# Mutating a nanobody against a putative DNA packaging protein

The target was a putative DNA packaging protein from Paeniclostridium.

Target sequence: MILTLEETKKFLKVDFDDDDEDIQDCIDAAEEYLKDATGKEFTSENKRAKRYCKILVNEWYKDKGLMEEEKRKKRVRFSLQTIMTQLKYGD

Starting nanobody, numbered sequentially along the chain: QVQLQESGGGLVQAGGSLRLSCAASGNISHTNIMGWYRQAPGKEREFVAAIFRSGRSNYADSVKGRFTISRDNAKNTVYLQMNSLKPEDTAVYYCASAAGTYWGQGTQVTVSS

Co-folded model of the target and the binder:
């Protein structure tokens, strides 16, 4: 487990419980993606894995599940590619 | 891992409708967020719509009001109802899970003028 629901709600600035299922779905999807893409399992102790999951969850939850602008998509994609390289090969 | 199978593509006249289906099998924990992307010849693959298990959905601006994404969680199947189709909607449509981690093989949609 990399992210908890409560810490995720804090960084998303969500004060209510109505979206808990959707937020947990985002967390689960991000953690499964990292496991599948790297072949590794991470914990909350890995700060890069945590940052990667936070970026994915934020894009899926706040950006209506997707990156709509080409420029924003490119910046987010670049950040994710950089972190993924570090997770695969830097540790 | 999850397997995704699209169906429902075809040839349709402008103004017409098609309904795409995407059946998911395997590890359904990968189906928490499902979506549709499309790729026209010579273009990059682009987002069309996404849907959560809760039914919350999002759309690209180019399809809002014309396309409706829905899902049947009991069947692990996602649908894309495409109405008021235009020639510029012509593309291969891909079902995707976990924001593009797993992809189907695609189904061709061709809209004639």
């Amino acid at each position: 487990m990399i992210l908890t629901l409560e810490e995720t709600k804090k960084f998303l600035k969500v004060d209510f419980d109505d979206d808990d299922e959707d937020i947990q779905d985002c967390i689960d999807a991000a953690e499964e993606y990292l496991k599948d893409a790297t072949g590794k399992e991470f914990t909350s102790e890995n700060k890069r894995a945590k940052r990667y999951c936070k970026i994915l969850v934020n894009e899926w939850y706040k950006d209506k599940g997707l990156m709509e602008e080409e420029k924003r998509k490119k910046r987010v994609r670049f950040s994710l590619q950089t972190i993924m390289t570090q997770l695969k090969y830097g540790d | 891992q999850v397997q995704l199978q699209e169906s429902g593509g075809g040839l349709v006249q402008a103004g017409g409708s098609l309904r795409l289906s995407c059946a998911a099998s395997g590890n359904i924990s990968h189906t928490n967020i499902m979506g549709w992307y499309r790729q026209a010849p010579g273009k990059e693959r682009e987002f069309v719509a996404a849907i959560f298990r809760s039914g919350r959905s999002n759309y690209a601006d180019s399809v809002k009001g014309r396309f409706t994404i829905s899902r049947d969680n009991a069947k692990n199947t996602v649908y894309l109802q495409m109405n008021s189709l235009k020639p510029e909607d012509t593309a291969v449509y891909y079902c995707a899970s976990a924001a593009g981690t797993y992809w189907g093989q695609g189904t061709q949609v061709t809209v004639s003028s």

All structures and binding outcomes were computed predictions, not measurements.

## Mutant 1: S54R

S54R rendered the nanobody a weaker predicted binder. In CDR2, S54 had hydrogen-bonded to target D22. Arginine might seem suited to this acidic patch, but the mutant could not be placed reliably on the target, leaving the loss unexplained.

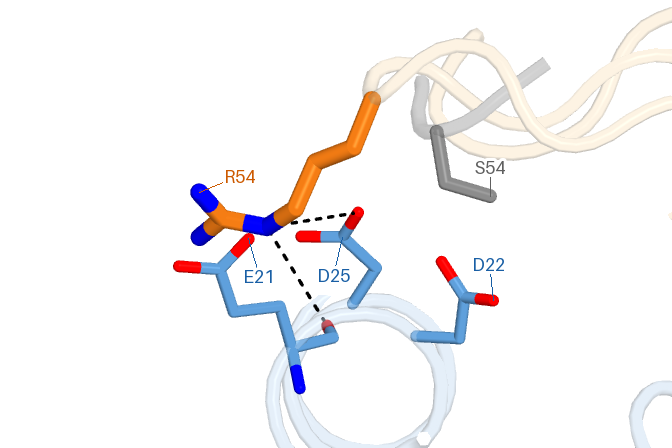
S54R near target E21, D22 and D25, with the old side chain gray, the new one orange and target residues blue. Only one of the repeated predictions is pictured each time, with dashes for its possible hydrogen bonds; only those that persist from model to model count as bonds in the text.

## Mutant 2: I33Y

Predicted binding was diminished by I33Y. In CDR1, I33 had rested against target C26 and W60. No dependable binding geometry emerged with tyrosine, whose larger ring may not have fitted this hydrophobic site.

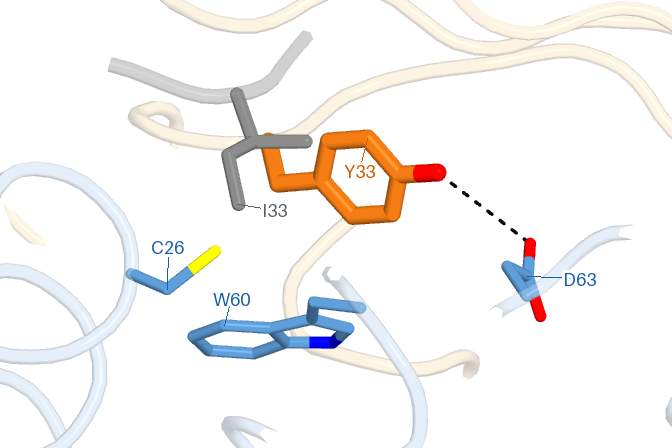
I33Y near target C26, W60 and D63.

## Mutant 3: I33N

For I33N, computed binding was lower than for the starting design. The mutant's position was uncertain, but a polar amide probably made a poor substitute for isoleucine against target C26 and W60.

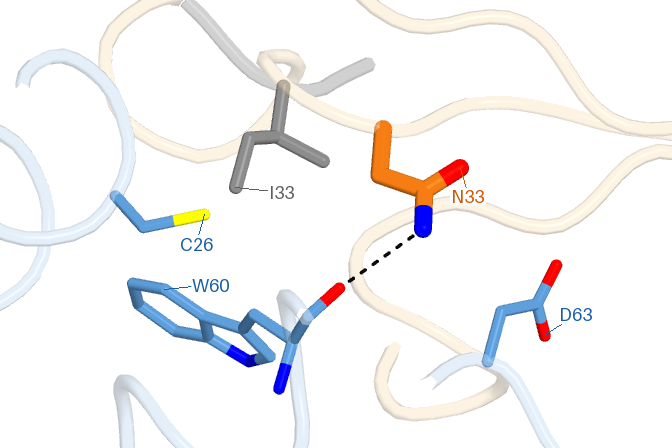
I33N near target C26, W60 and D63.

## Mutant 4: N32S/I33A

N32S/I33A was predicted to make the binder inferior to the starting design. Binder N32 had touched target D25, while I33 had met target C26 and W60. Shortening both side chains plausibly removed useful packing, although no reliable complex emerged and their effects could not be separated.

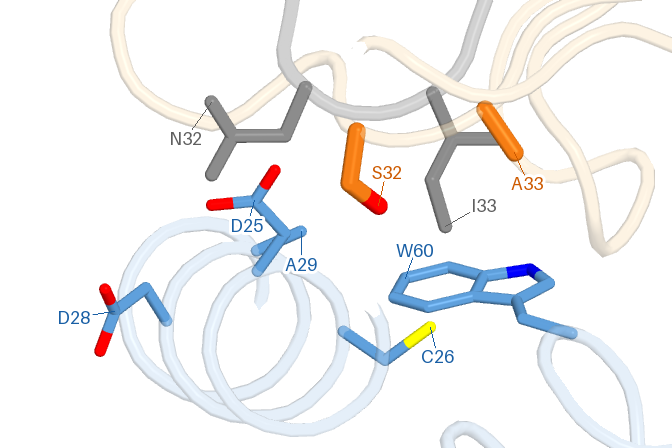
N32S/I33A near target D25, C26, D28, A29 and W60.

## Mutant 5: F52H

In the F52H mutant, modelled recognition of the target was poorer. The CDR2 phenylalanine had lain against target D22 and C26. The smaller, more polar histidine may have covered that surface less well, but its placement was uncertain. The starting sequence remained the best design so far.

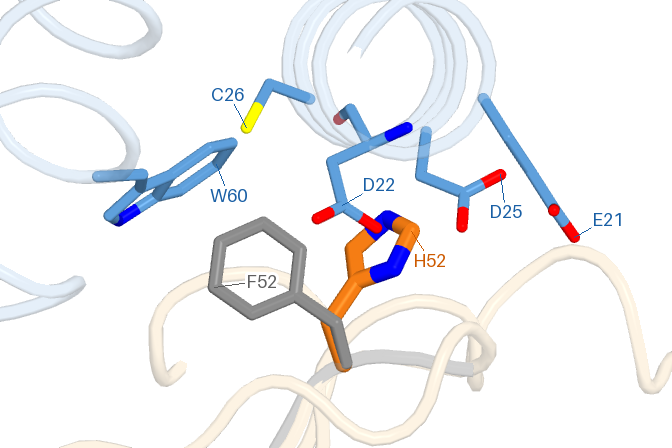
F52H laid onto the earlier design's pose, near target E21, D22, D25, C26 and W60.

## Mutant 6: A98S

A98S rendered the nanobody a stronger predicted binder. In CDR3, A98 had only grazed target A29 and W60. Serine settled against W60 and formed a backbone hydrogen bond to it.

The binder also shifted. Its N32 reached target A29, its S54 added a backbone hydrogen bond to target D22, and its R56 gained a salt bridge with target D19. Contacts from binder F52, R56 and Y102 to target C26, Y61 and D36, respectively, were lost. The benefit may therefore have reflected the whole rearrangement. A98S was carried forward.

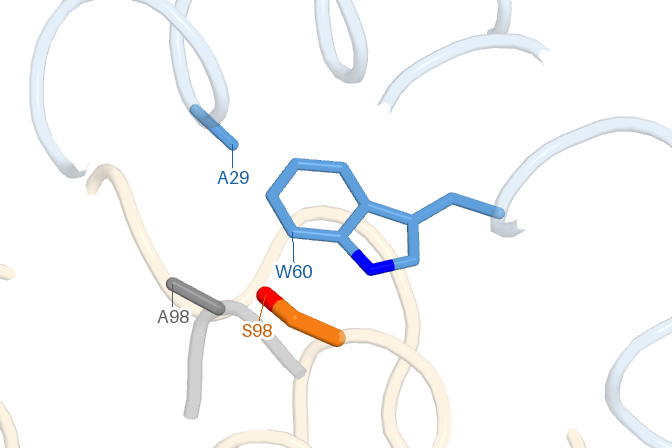
A98S near target A29 and W60.

## Mutant 7: F52Y/R53L

Predicted binding was greatly diminished by F52Y/R53L. Binder F52 had contacted target D22 and Y61, and binder R53 had formed a salt bridge with target D25. The mutant could not be positioned with confidence. Either the added hydroxyl or the loss of positive charge beside an acidic helix could have been responsible.

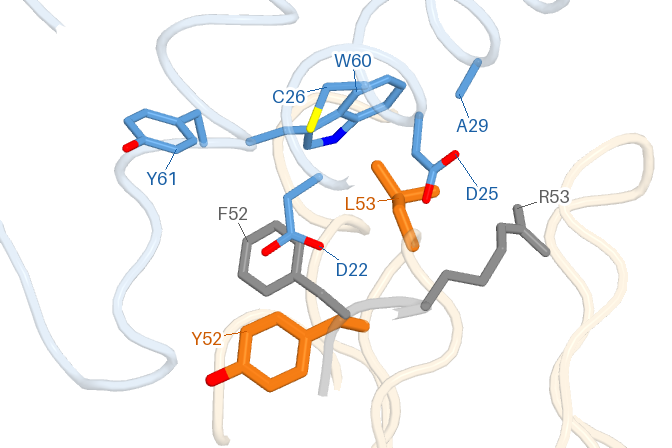
F52Y/R53L near target D22, D25, C26, A29, W60 and Y61.

## Mutant 8: S29Y/T101I

For S29Y/T101I, computed binding was higher. In CDR1, S29 had touched target E32, whereas tyrosine spanned D28 and E32, one helical turn apart. In CDR3, I101 kept threonine's contact with target Y33 but gave up its hydrogen bond to target W60.

Elsewhere, binder Q1 gained a backbone hydrogen bond to target D36, and binder Y102 left target Y33. Broader packing plausibly outweighed the losses, though neither mutation was tested alone. Both were kept.

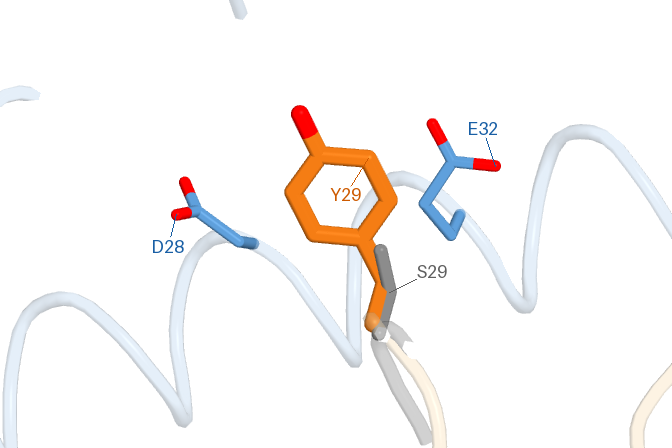
S29Y near target D28 and E32.

## Mutant 9: S54R/S98L

S54R/S98L was predicted to make the binder superior to the best design so far. Binder R54 exchanged serine's hydrogen bonds to target D22 for salt bridges with target E21 and D25. Binder L98 preserved the packing and backbone hydrogen bond to target W60, while offering its ring a larger hydrophobic partner.

Binder N27 and N32 gained hydrogen bonds to target D36 and the D25 backbone, respectively, and binder Y102 returned to target Y33. Since S54R alone had hurt the starting design, the gain may have depended on leucine or the altered surroundings. Both mutations were carried forward.

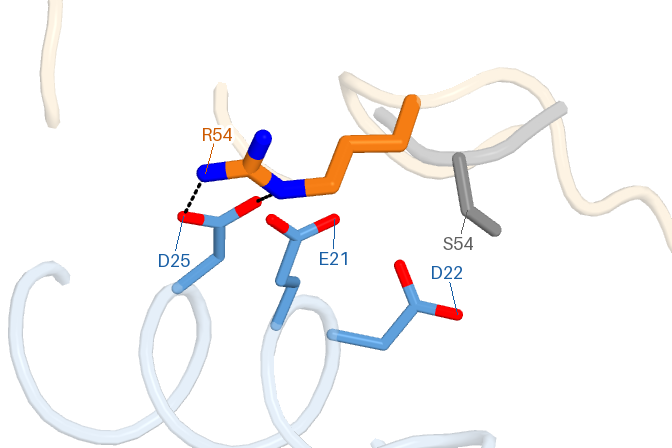
S54R near target E21, D22 and D25.

## Mutant 10: R54F/A99S

In the R54F/A99S mutant, modelled recognition was far poorer than in the best design so far. Binder F54 lay across target E21, D22 and D25, with a backbone hydrogen bond to D22 but no salt bridges. Binder residue 99, in CDR3, made only glancing contacts before and after. Binder Q1 and N32 lost their hydrogen bonds to the target. Covering carboxylates with a nonpolar ring was probably costly, although A99S may have contributed.

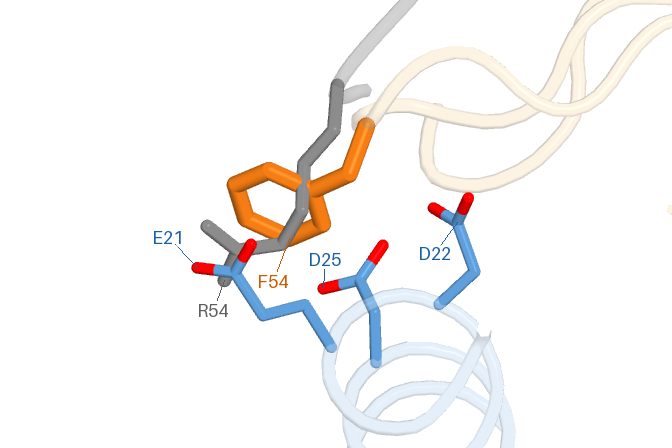
R54F near target E21, D22 and D25.

## Mutant 11: T31F

T31F rendered the nanobody a much weaker predicted binder. Neither side chain at this CDR1 position engaged the target consistently. Nevertheless, binder Q1, I33 and F47 lost their respective contacts with target D36, C26 and M67. The bulky ring may have acted indirectly by disturbing the loop.

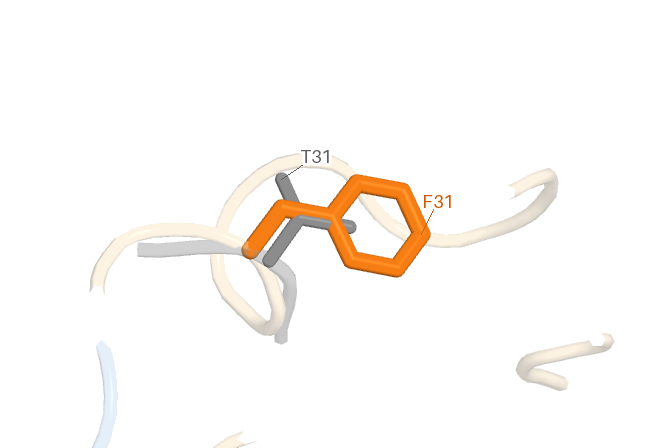
T31F, with no target residue close enough to be drawn.

## Mutant 12: Y102G

Predicted binding was sharply diminished by Y102G. This tyrosine at the end of CDR3 had leaned against target Y33, and the glycine mutant yielded no trustworthy complex. Glycine removes the side chain and frees the backbone, so reduced support for the loop may have mattered more than the contact itself.

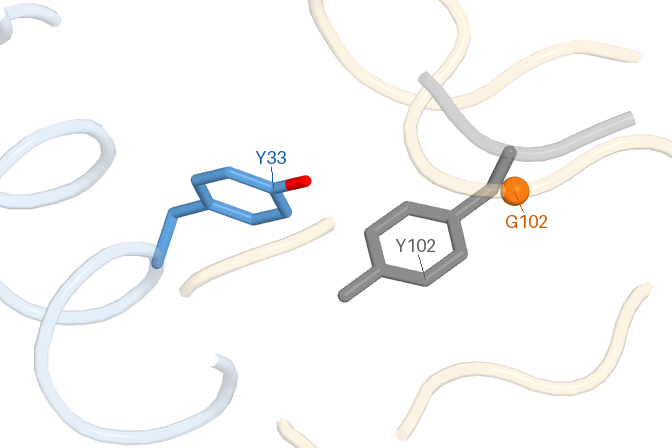
Y102G near target Y33.

## Mutant 13: N58F/Y102H

For N58F/Y102H, computed binding was much lower. In CDR2, F58 traded asparagine's hydrogen bond to target D63 for contact with target L66. Binder H102 did not maintain the contact with target Y33, and binder H30 slipped away from target E32. The new hydrophobic contact apparently could not compensate, but the cost could not be assigned to either mutation.

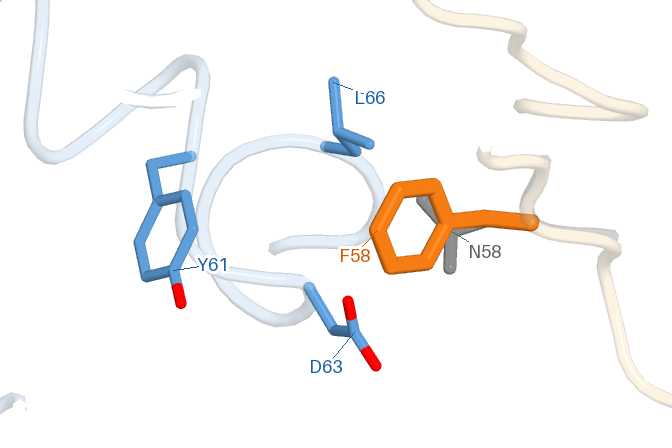
N58F near target Y61, D63 and L66.

## Mutant 14: I33L/I101Q

I33L/I101Q was predicted to make the binder far inferior to the best design so far. Binder L33 still reached target W60 but no longer C26. Binder Q101 stayed against target Y33 and added a hydrogen bond to it. The binder shifted, separating its Y29, N32 and F47 from contacts with target D28, D25 and M67, respectively. Altered branching at position 33 or added polarity at 101 may have upset the fit.

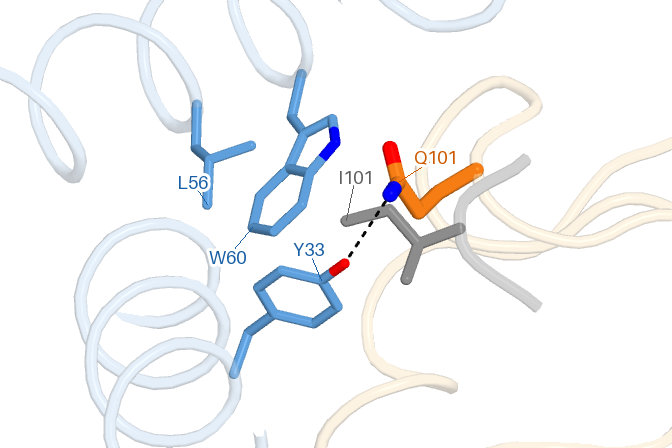
I101Q near target Y33, L56 and W60.

## Mutant 15: R54H

In the R54H mutant, modelled recognition was far poorer. Histidine still touched target E21 and hydrogen-bonded to target D25, but both salt bridges disappeared, and binder I33 lost target C26. A rigid, mostly neutral ring may have fitted these clustered carboxylates poorly.

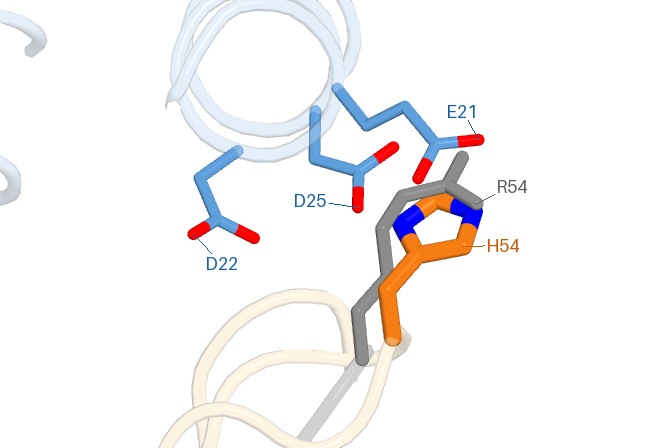
R54H near target E21, D22 and D25.

## Mutant 16: H30Y/Y102I

H30Y/Y102I rendered the nanobody a stronger predicted binder. In CDR1, Y30 retained histidine's contact with target Y33 and its hydrogen bond to target D36, while its packing moved from E32 to D36. Binder N27 lost its hydrogen bond to target D36 and settled against E32.

Binder I102 made no lasting target contact, so an aromatic contact from that position was dispensable here. Y30 may have fitted the helix better while I102 supported CDR3, but their contributions were not isolated. Both were kept.

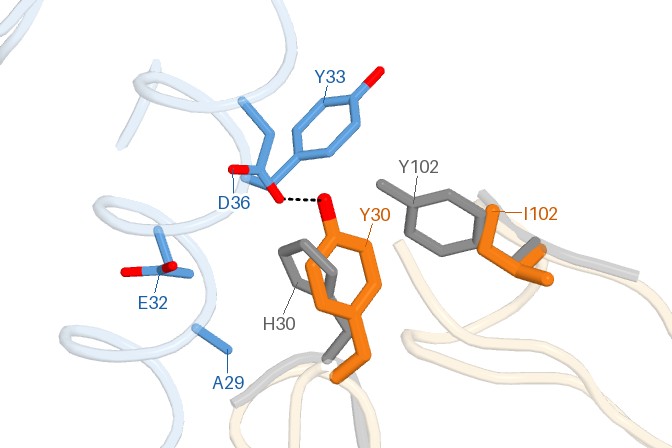
H30Y/Y102I near target A29, E32, Y33 and D36.

## Mutant 17: R54S

Predicted binding was essentially unaffected by R54S. Serine replaced the salt bridges to target E21 and D25 with a hydrogen bond to target D22. Neighboring binder R53 formed a salt bridge with E21 and contacted D25, plausibly compensating. Arginine at 54 was therefore not essential here, hinting that S98L had driven the gain in mutant 9. The best design so far kept R54.

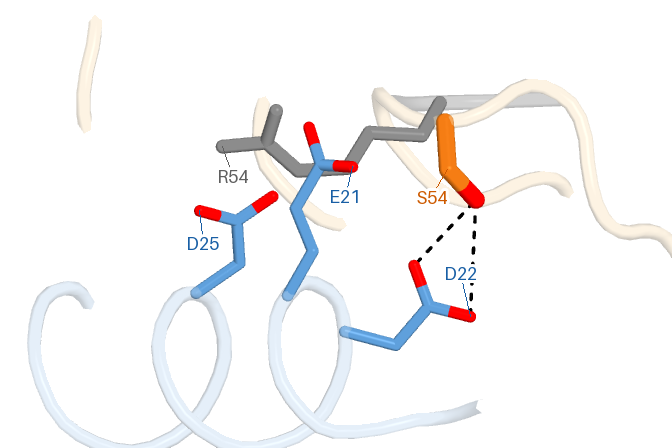
R54S near target E21, D22 and D25.

## Mutant 18: L98K/I101L

For L98K/I101L, computed binding was much lower. Binder L98 had nestled against target A29 and W60, with a backbone hydrogen bond to W60. Lysine abandoned these for a salt bridge with target D63, while binder L101 only brushed target Y33. The binder shifted, and its I33 and F47 lost target C26 and M67, respectively. Placing a charge at a hydrophobic site was a likely cause, though I101L may have shared the cost.

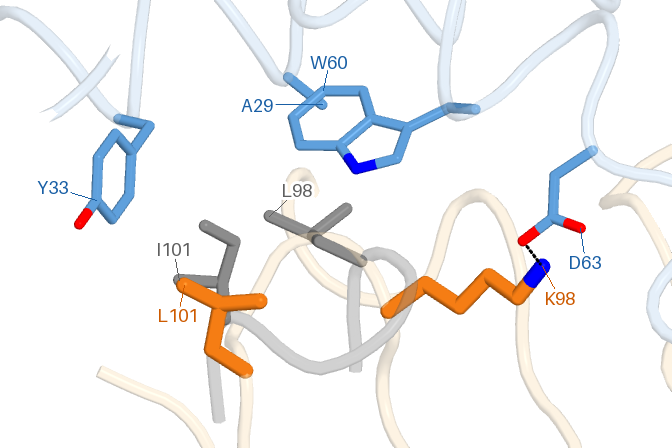
L98K/I101L near target A29, Y33, W60 and D63.

## The final design: S29Y/H30Y/S54R/A98L/T101I/Y102I

Mutant 16 was the best design overall, with far better predicted binding than the start and a confidently modelled interface.

Final sequence: QVQLQESGGGLVQAGGSLRLSCAASGNIYYTNIMGWYRQAPGKEREFVAAIFRRGRSNYADSVKGRFTISRDNAKNTVYLQMNSLKPEDTAVYYCASLAGIIWGQGTQVTVSS

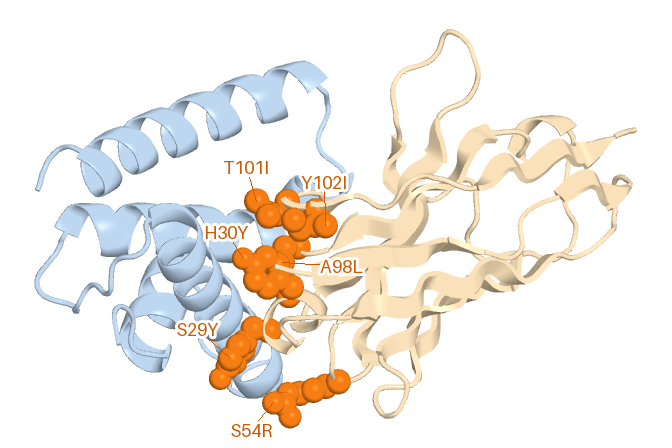
The final complex, with the target pale blue, the binder pale orange and side chains that differ from the start as orange spheres.

## What this target wants from a binder

The predictions favored a hydrophobic center, with binder I33 against target C26 and W60, binder L98 against target A29 and W60, and binder I101 against target Y33. Binder F52 adjoined it at target D22 and C26. Tyrosines at binder positions 29 and 30, each introduced alongside another mutation, covered the target helix from D28 to D36.

At the acidic edge, the favored designs carried basic or polar side chains. Binder R56 paired with target D19 and D22, and binder N58 hydrogen-bonded to target D63. With R53 beside it, binder position 54 accepted arginine or serine in the final background.

The predictions disfavored every tested replacement of binder I33 or F52, as well as histidine at 54, phenylalanine at 31 and glycine at 102. Phenylalanine at 54 or 58, lysine at 98, and glutamine or leucine at 101 also looked unfavorable, though each was tested only in a pair. A new hydrogen bond or salt bridge did not rescue predicted binding in mutants that loosened the hydrophobic center.